Client: The target is a DUF2442 domain-containing protein from Pseudomonadota, possibly just one domain of it.

Target sequence: MYPSVKHVVPAEDYTLSIDFDNGERGTLDMKPFLDFGVFQRLKDRAAFNRVRVVFDTVEWDTGIDLDPEFVYRKCRLLNTQQSDAPTHISESAKPA

Starting nanobody: EVQLVESGGGLVQAGGSLRLSCVASGITVEDAAIAWYRQPPGNERDWVATIGEGMRYYADSVKGRFTVSRDNAKNTLYLQMNSLEPEDTATYYCWDEQRNIWGQGTLVTVSS

Structure prediction before any mutation:
Amino acid sequence: MYPSVKHVVPAEDYTLSIDFDNGERGTLDMKPFLDFGVFQRLKDRAAFNRVRVVFDTVEWDTGIDLDPEFVYRKCRLLNTQQSDAPTHISESAKPA
Amino acid sequence: EVQLVESGGGLVQAGGSLRLSCVASGITVEDAAIAWYRQPPGNERDWVATIGEGMRYYADSVKGRFTVSRDNAKNTLYLQMNSLEPEDTATYYCWDEQRNIWGQGTLVTVSS
Repeated sequence: MYPSVKHVVPAEDYTLSIDFDNGERGTLDMKPFLDFGVFQRLKDRAAFNRVRVVFDTVEWDTGIDLDPEFVYRKCRLLNTQQSDAPTHISESAKPA
Repeated sequence: EVQLVESGGGLVQAGGSLRLSCVASGITVEDAAIAWYRQPPGNERDWVATIGEGMRYYADSVKGRFTVSRDNAKNTLYLQMNSLEPEDTATYYCWDEQRNIWGQGTLVTVSS
């Protein structure tokens, strides 16, 4: 029971910025996983950048995809820390 | 000793589904890149799919129909085969890429 990937953006440092369909967002560092056999093809920068959402996960044009559970479990989620407590917030202040 | 043992093969009608298992000993599947291959009768072994630590890669002929997965607690890999066609008839093997170790194979026969 893991959220589905809704949006993915690759970065030059071999991370993926991922939006999930439950509203969560995070980053997935792919570097530790690219040293295995056929998956080393993704070290080619152009190949890594050709990634898209397919069904509930991500897939590269090479045909490599990720297990959705792996994506959610290994993704470092943003905004998981306690929000800034509003003590004095001016008009139009953004939430923490 | 590293050993891979496939099971789950059998006779299935076209359009049906079957799940194969590859049980590993002597290695931890979580840390390995393991591939599924198949050998149709009278032909060479063909690559089917590979799974690493969460990355998956499929041959075009099975993409969308087959899914690889693993259960780390059972040290087992799975190949879920859906929408089977007679052309999927083969002996299916799992293969440890790093150690060049093959399983014994399990026969899948798809009848029309």

Consultant: The structures and effects here all come from prediction, with no binding measurements behind them.

Client: Numbering each chain sequentially, does changing the nanobody's Y to E at position 57 gain or lose affinity?

Consultant: It is predicted to lose affinity. Y57, in CDR2, rests against the target's V38, R41, G63 and I64 and hydrogen bonds to R41. The mutant cannot be placed reliably, but a charged carboxylate is probably a poor substitute for a ring on this largely nonpolar patch. The starting design remains the current lead.

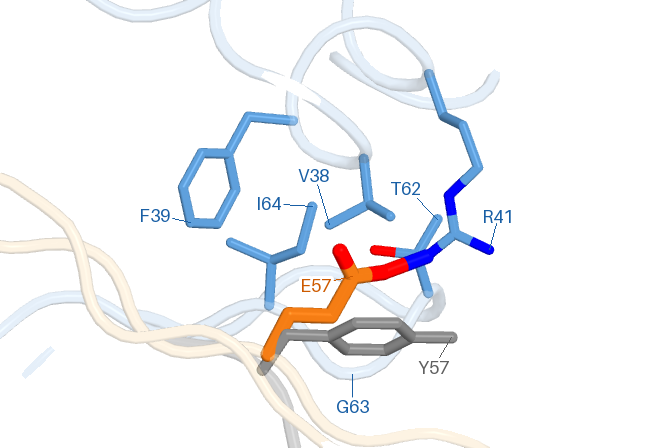
Y to E at position 57 near target V38, R41 and I64, with the old side chain gray, the new one orange and target residues blue. In every panel, a dashed line is a polar contact in that particular model; the text follows the consensus of the predictions, so the two can differ.

Client: Does E to R at position 53 improve binding?

Consultant: No, it is predicted to be roughly neutral. This CDR2 residue keeps touching the target's F33 but gives up a salt bridge to K74, while the binder's T50 loses contact with target F39. Since reversing the charge matters so little, that bridge seems dispensable. The change is not kept.

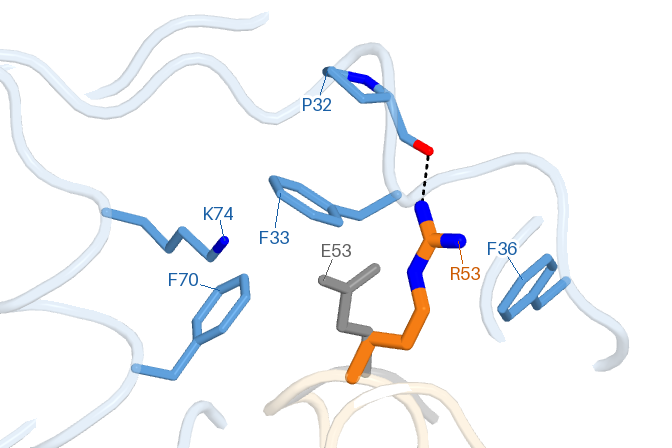
E to R at position 53, with target F33 and K74.

Client: Does G to F at position 52, together with E to R at position 53, leave binding intact?

Consultant: Yes, and predicted binding improves greatly. G52 in CDR2 only grazes the target's F39, whereas F52 lies against both F36 and F39. R53 again keeps F33 and lacks the K74 bridge. The binder's Y57 also shifts its packing from target R41 to F39. Because R53 alone is neutral, the gain probably comes from the new ring filling space beside the target's aromatics. This mutant becomes the current lead, with both changes.

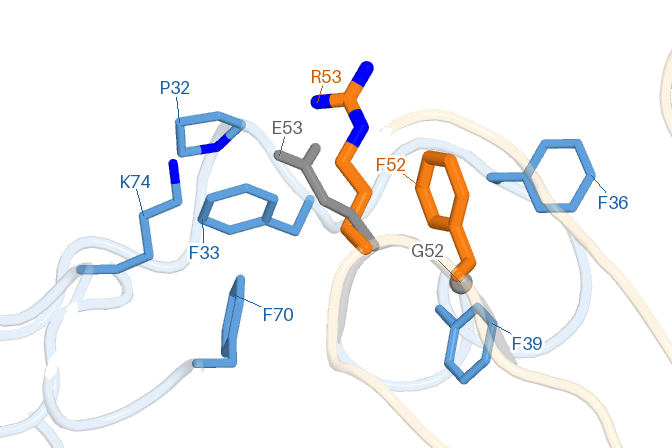
G to F at position 52 and E to R at position 53, with target F33, F36, F39 and K74.

Client: Against the current lead, is affinity gained or lost with Y to H at position 57 plus E to Y at position 97?

Consultant: The prediction is a large loss. H57 still meets the target's V38, G63 and I64, but loses F39 and trades the R41 hydrogen bond for one to the T62 backbone. The binder's framework residue K63 loses its bond to the target's G63 backbone. In CDR3, position 97 touches target F36 either way. The smaller ring at 57 may be responsible, but the effects cannot be separated, and neither change stays.

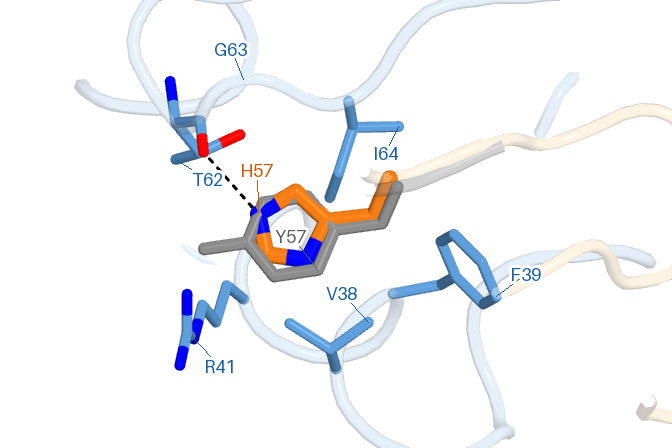
Y to H at position 57, with target V38, F39, R41 and T62.

Client: Does A to I at position 33 improve binding?

Consultant: No, predicted binding is about the same. Both side chains reach from CDR1 to the target's F36. Elsewhere, binder F52, R53 and Y57 pick up contacts with target F33, F70 and R41 respectively, without evident benefit. There seems to be room for a larger group but no reward for it, so A33 stays.

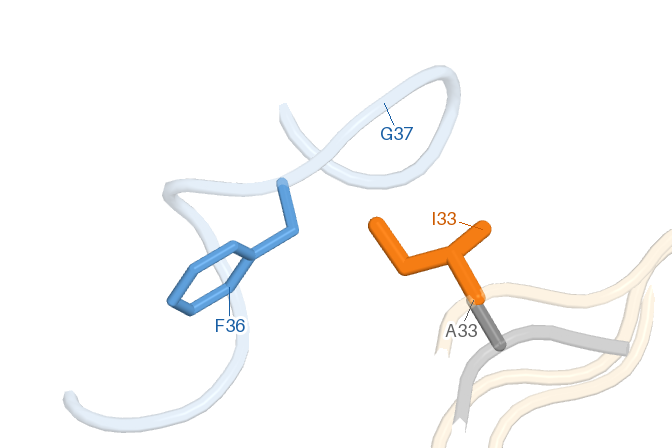
A to I at position 33, with target F36 and G37.

Client: Does binding survive G replacing Y at position 57?

Consultant: No, it is badly impaired in the prediction. Glycine only skims the target's F39, G63 and I64, and the V38 contact and R41 hydrogen bond disappear. Binder K63 also loses its bond to target G63. New contacts, from binder W47 to target V38 and binder E97 to the target's G37 backbone, apparently cannot make up for the missing ring. Y57 stays.

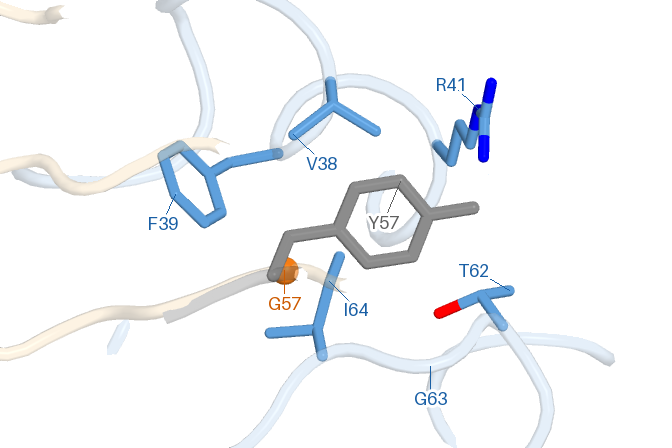
Y to G at position 57, with target V38, F39, R41 and I64.

Client: Does R to W at position 56 gain or lose affinity?

Consultant: It is expected to lose a great deal. R56 in CDR2 lies along the target's strand residue D65, forming both a backbone hydrogen bond and a salt bridge with it. Tryptophan cannot supply that charge pairing, which may be why no trustworthy arrangement of the complex emerges. The current lead stands.

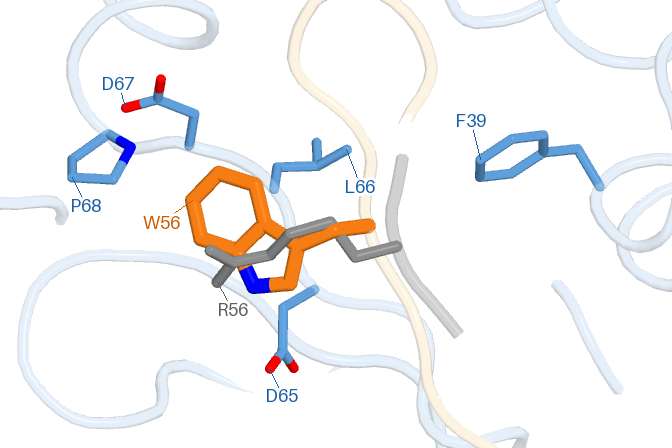
R to W at position 56, with target D65, L66 and D67.

Client: Does G to I at position 54 help binding?

Consultant: No, it makes predicted binding much worse. G54 in CDR2 hydrogen bonds, backbone to backbone, with the target's D67. I54 keeps that bond and adds contacts with target L28, F33, L66, F70, V71 and K74, while binder R56 gains D67. The contacts do not explain the loss. Perhaps the side chain crowds the site, or the loop needs a backbone shape that glycine adopts most easily. G54 stays.

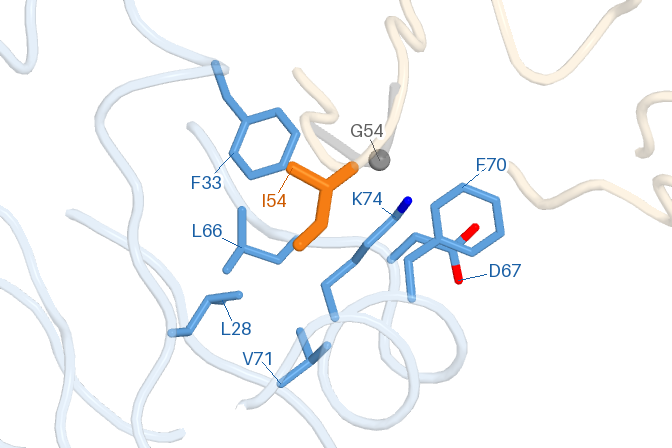
G to I at position 54, with target L28, D67, F70 and V71.

Client: Does M to L at position 55 leave binding intact?

Consultant: Yes, and it improves the predicted binding. M55 in CDR2 sits in a hydrophobic pocket formed by the target's M30, F33, F39 and L66. Leucine keeps all of these and reaches F70 too, while binder F52 gains target F33. Its compact, less flexible side chain probably fits the pocket more snugly. L55 joins the current lead.

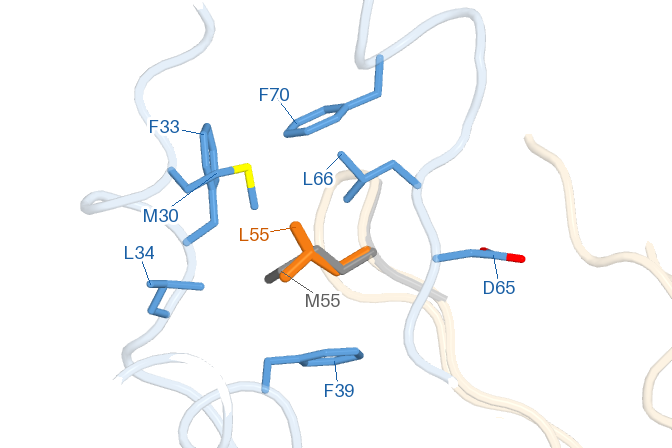
M to L at position 55, with target M30, F33, F39, L66 and F70.

Client: With L55 in place, does Y to G at position 57 gain or lose affinity?

Consultant: It loses heavily in the prediction, as before. The R41 hydrogen bond and close contact with the target's V38, F39, G63 and I64 are gone, and binder W47 and E97 make the same new contacts. The improved pocket fit does not appear to make the tyrosine expendable, so it stays.

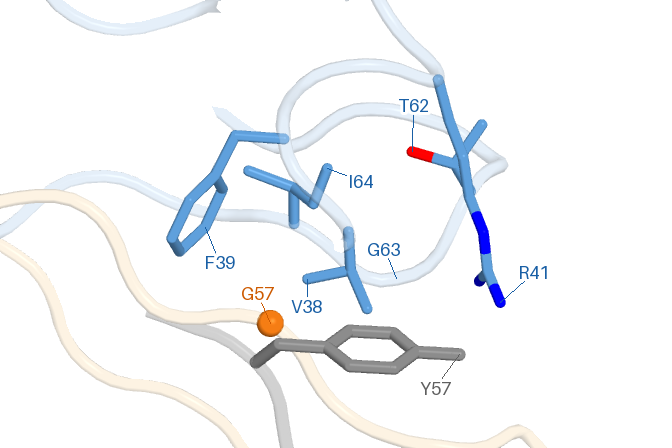
Y to G at position 57 in the L55 design, with target V38, F39, R41 and I64.

Client: Does F to Y at position 52 improve binding?

Consultant: Yes, it is predicted to. The ring still nestles against the target's F33, F36 and F39, and the added hydroxyl hydrogen bonds to D35. The benefit likely comes from gaining a polar partner while preserving the aromatic packing. Y52 is carried into the current lead.

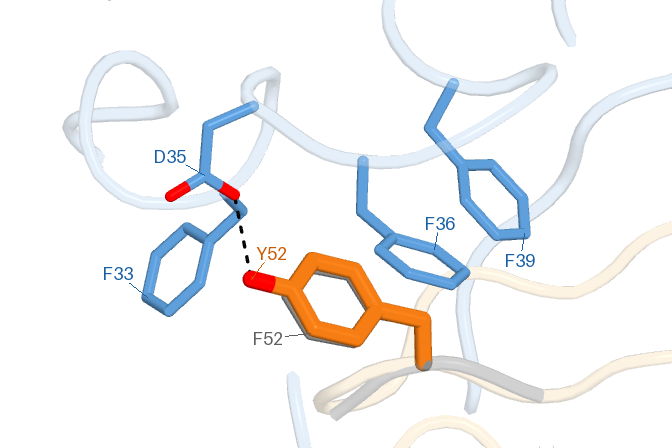
F to Y at position 52, with target F33, D35, F36 and F39.

Client: Does binding hold up with E to F at position 30 and L to F at position 55?

Consultant: No, modelled binding suffers severely. In CDR1, F30 swaps a salt bridge with the target's R73 for contacts with F70 and K74. F55 loses target F70 but reaches L34, L42, W60 and I64 alongside the other pocket residues. The lost bridge, an oversized ring in the pocket, or both could be to blame. Neither change is kept.

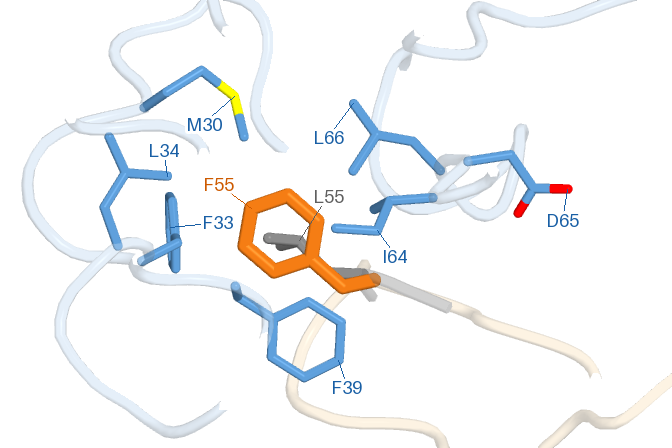
L to F at position 55, with target M30, F33, L34, F39 and L66.

Client: Is affinity gained or lost with G to D at position 54?

Consultant: A large loss is predicted, with no dependable binding position. Where glycine simply bonds to the target's D67 backbone, aspartate would bring a negative charge near that acidic residue and its nonpolar neighbors. Since isoleucine also fares poorly, having a side chain at all may be the underlying problem. The current lead is unchanged.

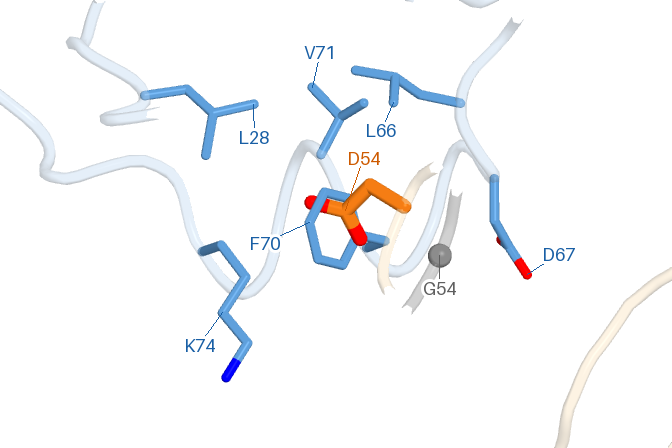
G to D at position 54, laid onto the earlier design's pose, with target L66, D67 and F70.

Client: Does L to R at position 55 strengthen binding?

Consultant: No, it is expected to weaken it sharply, and the mutant's placement is uncertain. Leucine is surrounded by the target's M30, F33, F39, L66 and F70. Burying a long, charged side chain among them would probably be costly. L55 stays.

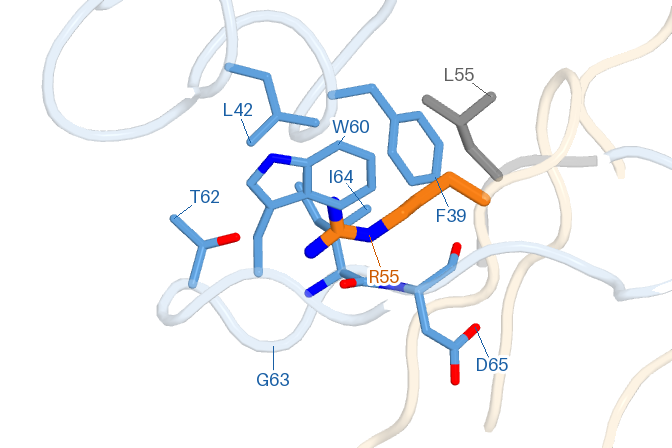
L to R at position 55, laid onto the earlier design's pose, with target F39, L42, W60 and I64.

Client: Does R to Y at position 56 leave binding intact?

Consultant: No, predicted binding is greatly impaired, and the complex has no convincing geometry. Like tryptophan, tyrosine cannot form arginine's salt bridge with the target's D65. Together they suggest that this site favors a positive charge or dislikes bulky rings. R56 stays.

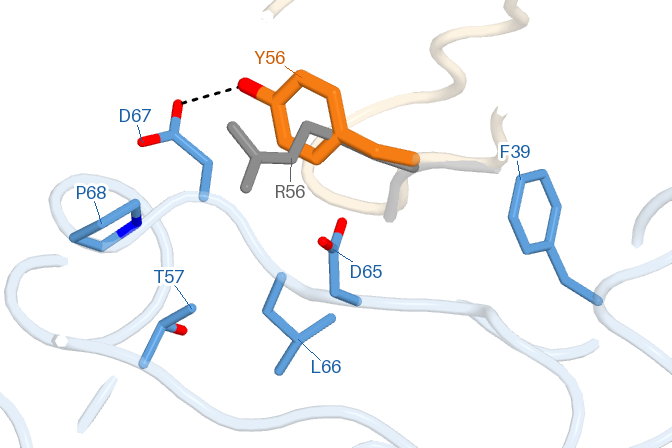
R to Y at position 56, with target D65, L66 and D67.

Client: Does L to I at position 55 gain or lose affinity?

Consultant: It loses substantially in the prediction. Isoleucine retains the target's F33, F39, L66 and F70 but misses M30, which both leucine and methionine reach. That modest difference hardly explains so large a drop. Branching next to the backbone may also suit the pocket or loop poorly. The current lead keeps leucine.

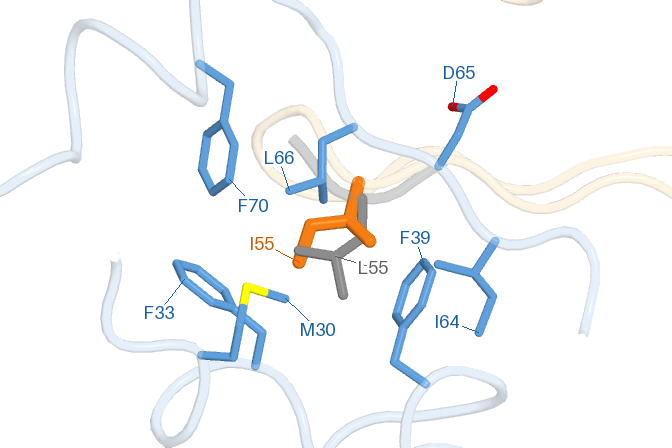
L to I at position 55, with target M30, F33, F39, L66 and F70.

Client: Does L to Y at position 55 improve binding?

Consultant: No, it makes computed binding far worse, leaving no credible docked structure. Tyrosine would have to fit a broad ring and a polar hydroxyl where leucine meets the target's M30, L66 and surrounding phenylalanines. Both size and polarity probably count against it, and it is not adopted.

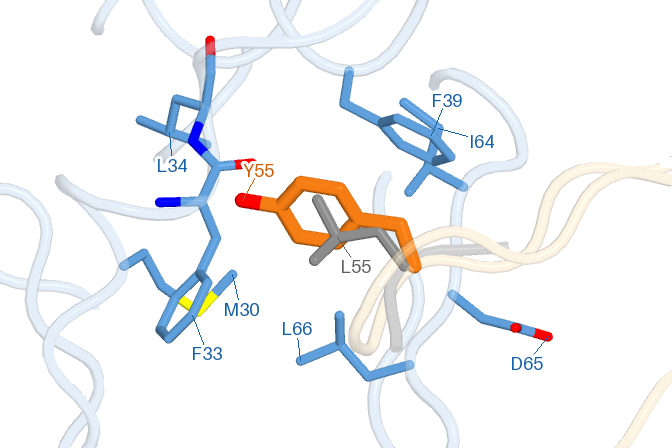
L to Y at position 55, with target M30, F33, F39 and L66.

Client: Does G to K at position 54 preserve binding?

Consultant: No, the prediction is a severe impairment, with the nanobody's position unresolved. Lysine might seem a match for the target's D67, but glycine's bond there is through the backbone, and target K74 is also nearby. Nonpolar, acidic and basic replacements all do badly, which points to limited space or backbone shape. G54 stays.

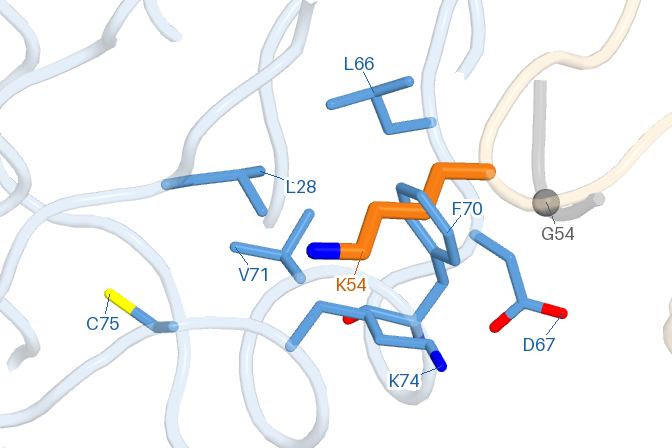
G to K at position 54, laid onto the earlier design's pose, with target D67, F70 and K74.

Client: Which design is best overall?

Consultant: The one with G to Y at position 52, E to R at position 53 and M to L at position 55. It is predicted to bind far better than the start, with a confidently modelled interface.

Final nanobody: EVQLVESGGGLVQAGGSLRLSCVASGITVEDAAIAWYRQPPGNERDWVATIYRGLRYYADSVKGRFTVSRDNAKNTLYLQMNSLEPEDTATYYCWDEQRNIWGQGTLVTVSS

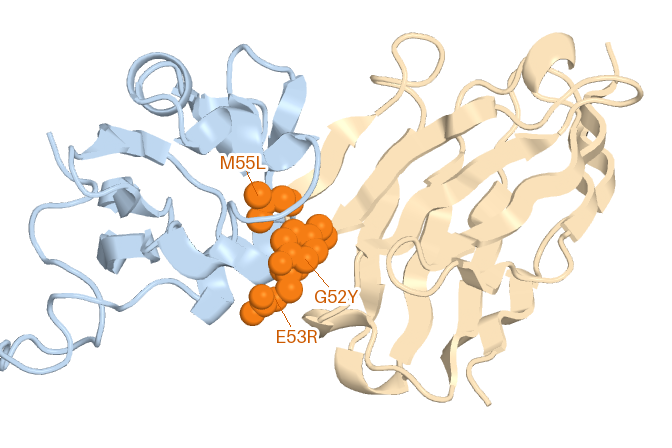
The final complex, with the target pale blue, the binder pale orange and side chains that differ from the start as orange spheres.

Client: What does this target want from a binder?

Consultant: The predictions favor an interface carried by CDR2. Position 52 wants an aromatic ring against the target's F33, F36 and F39, preferably tyrosine, which also bonds to D35. Position 55 wants leucine in the hydrophobic pocket, with methionine second. Around it, they favor G54 against the target's D67 backbone, R56 paired with D65, and Y57 covering V38, F39 and I64 while bonding to R41.

Binder positions 33 and 53 tolerate the replacements tried. The salt bridges from binder E30 to target R73 and binder K63 to target E59 may add support, though neither is tested alone. The predictions argue against side chains at 54, against charge, rings or branching near the backbone at 55, against aromatics at 56, and against giving up the tyrosine at 57. Throughout, they favor a side chain that fits its site over one that merely touches more of the target.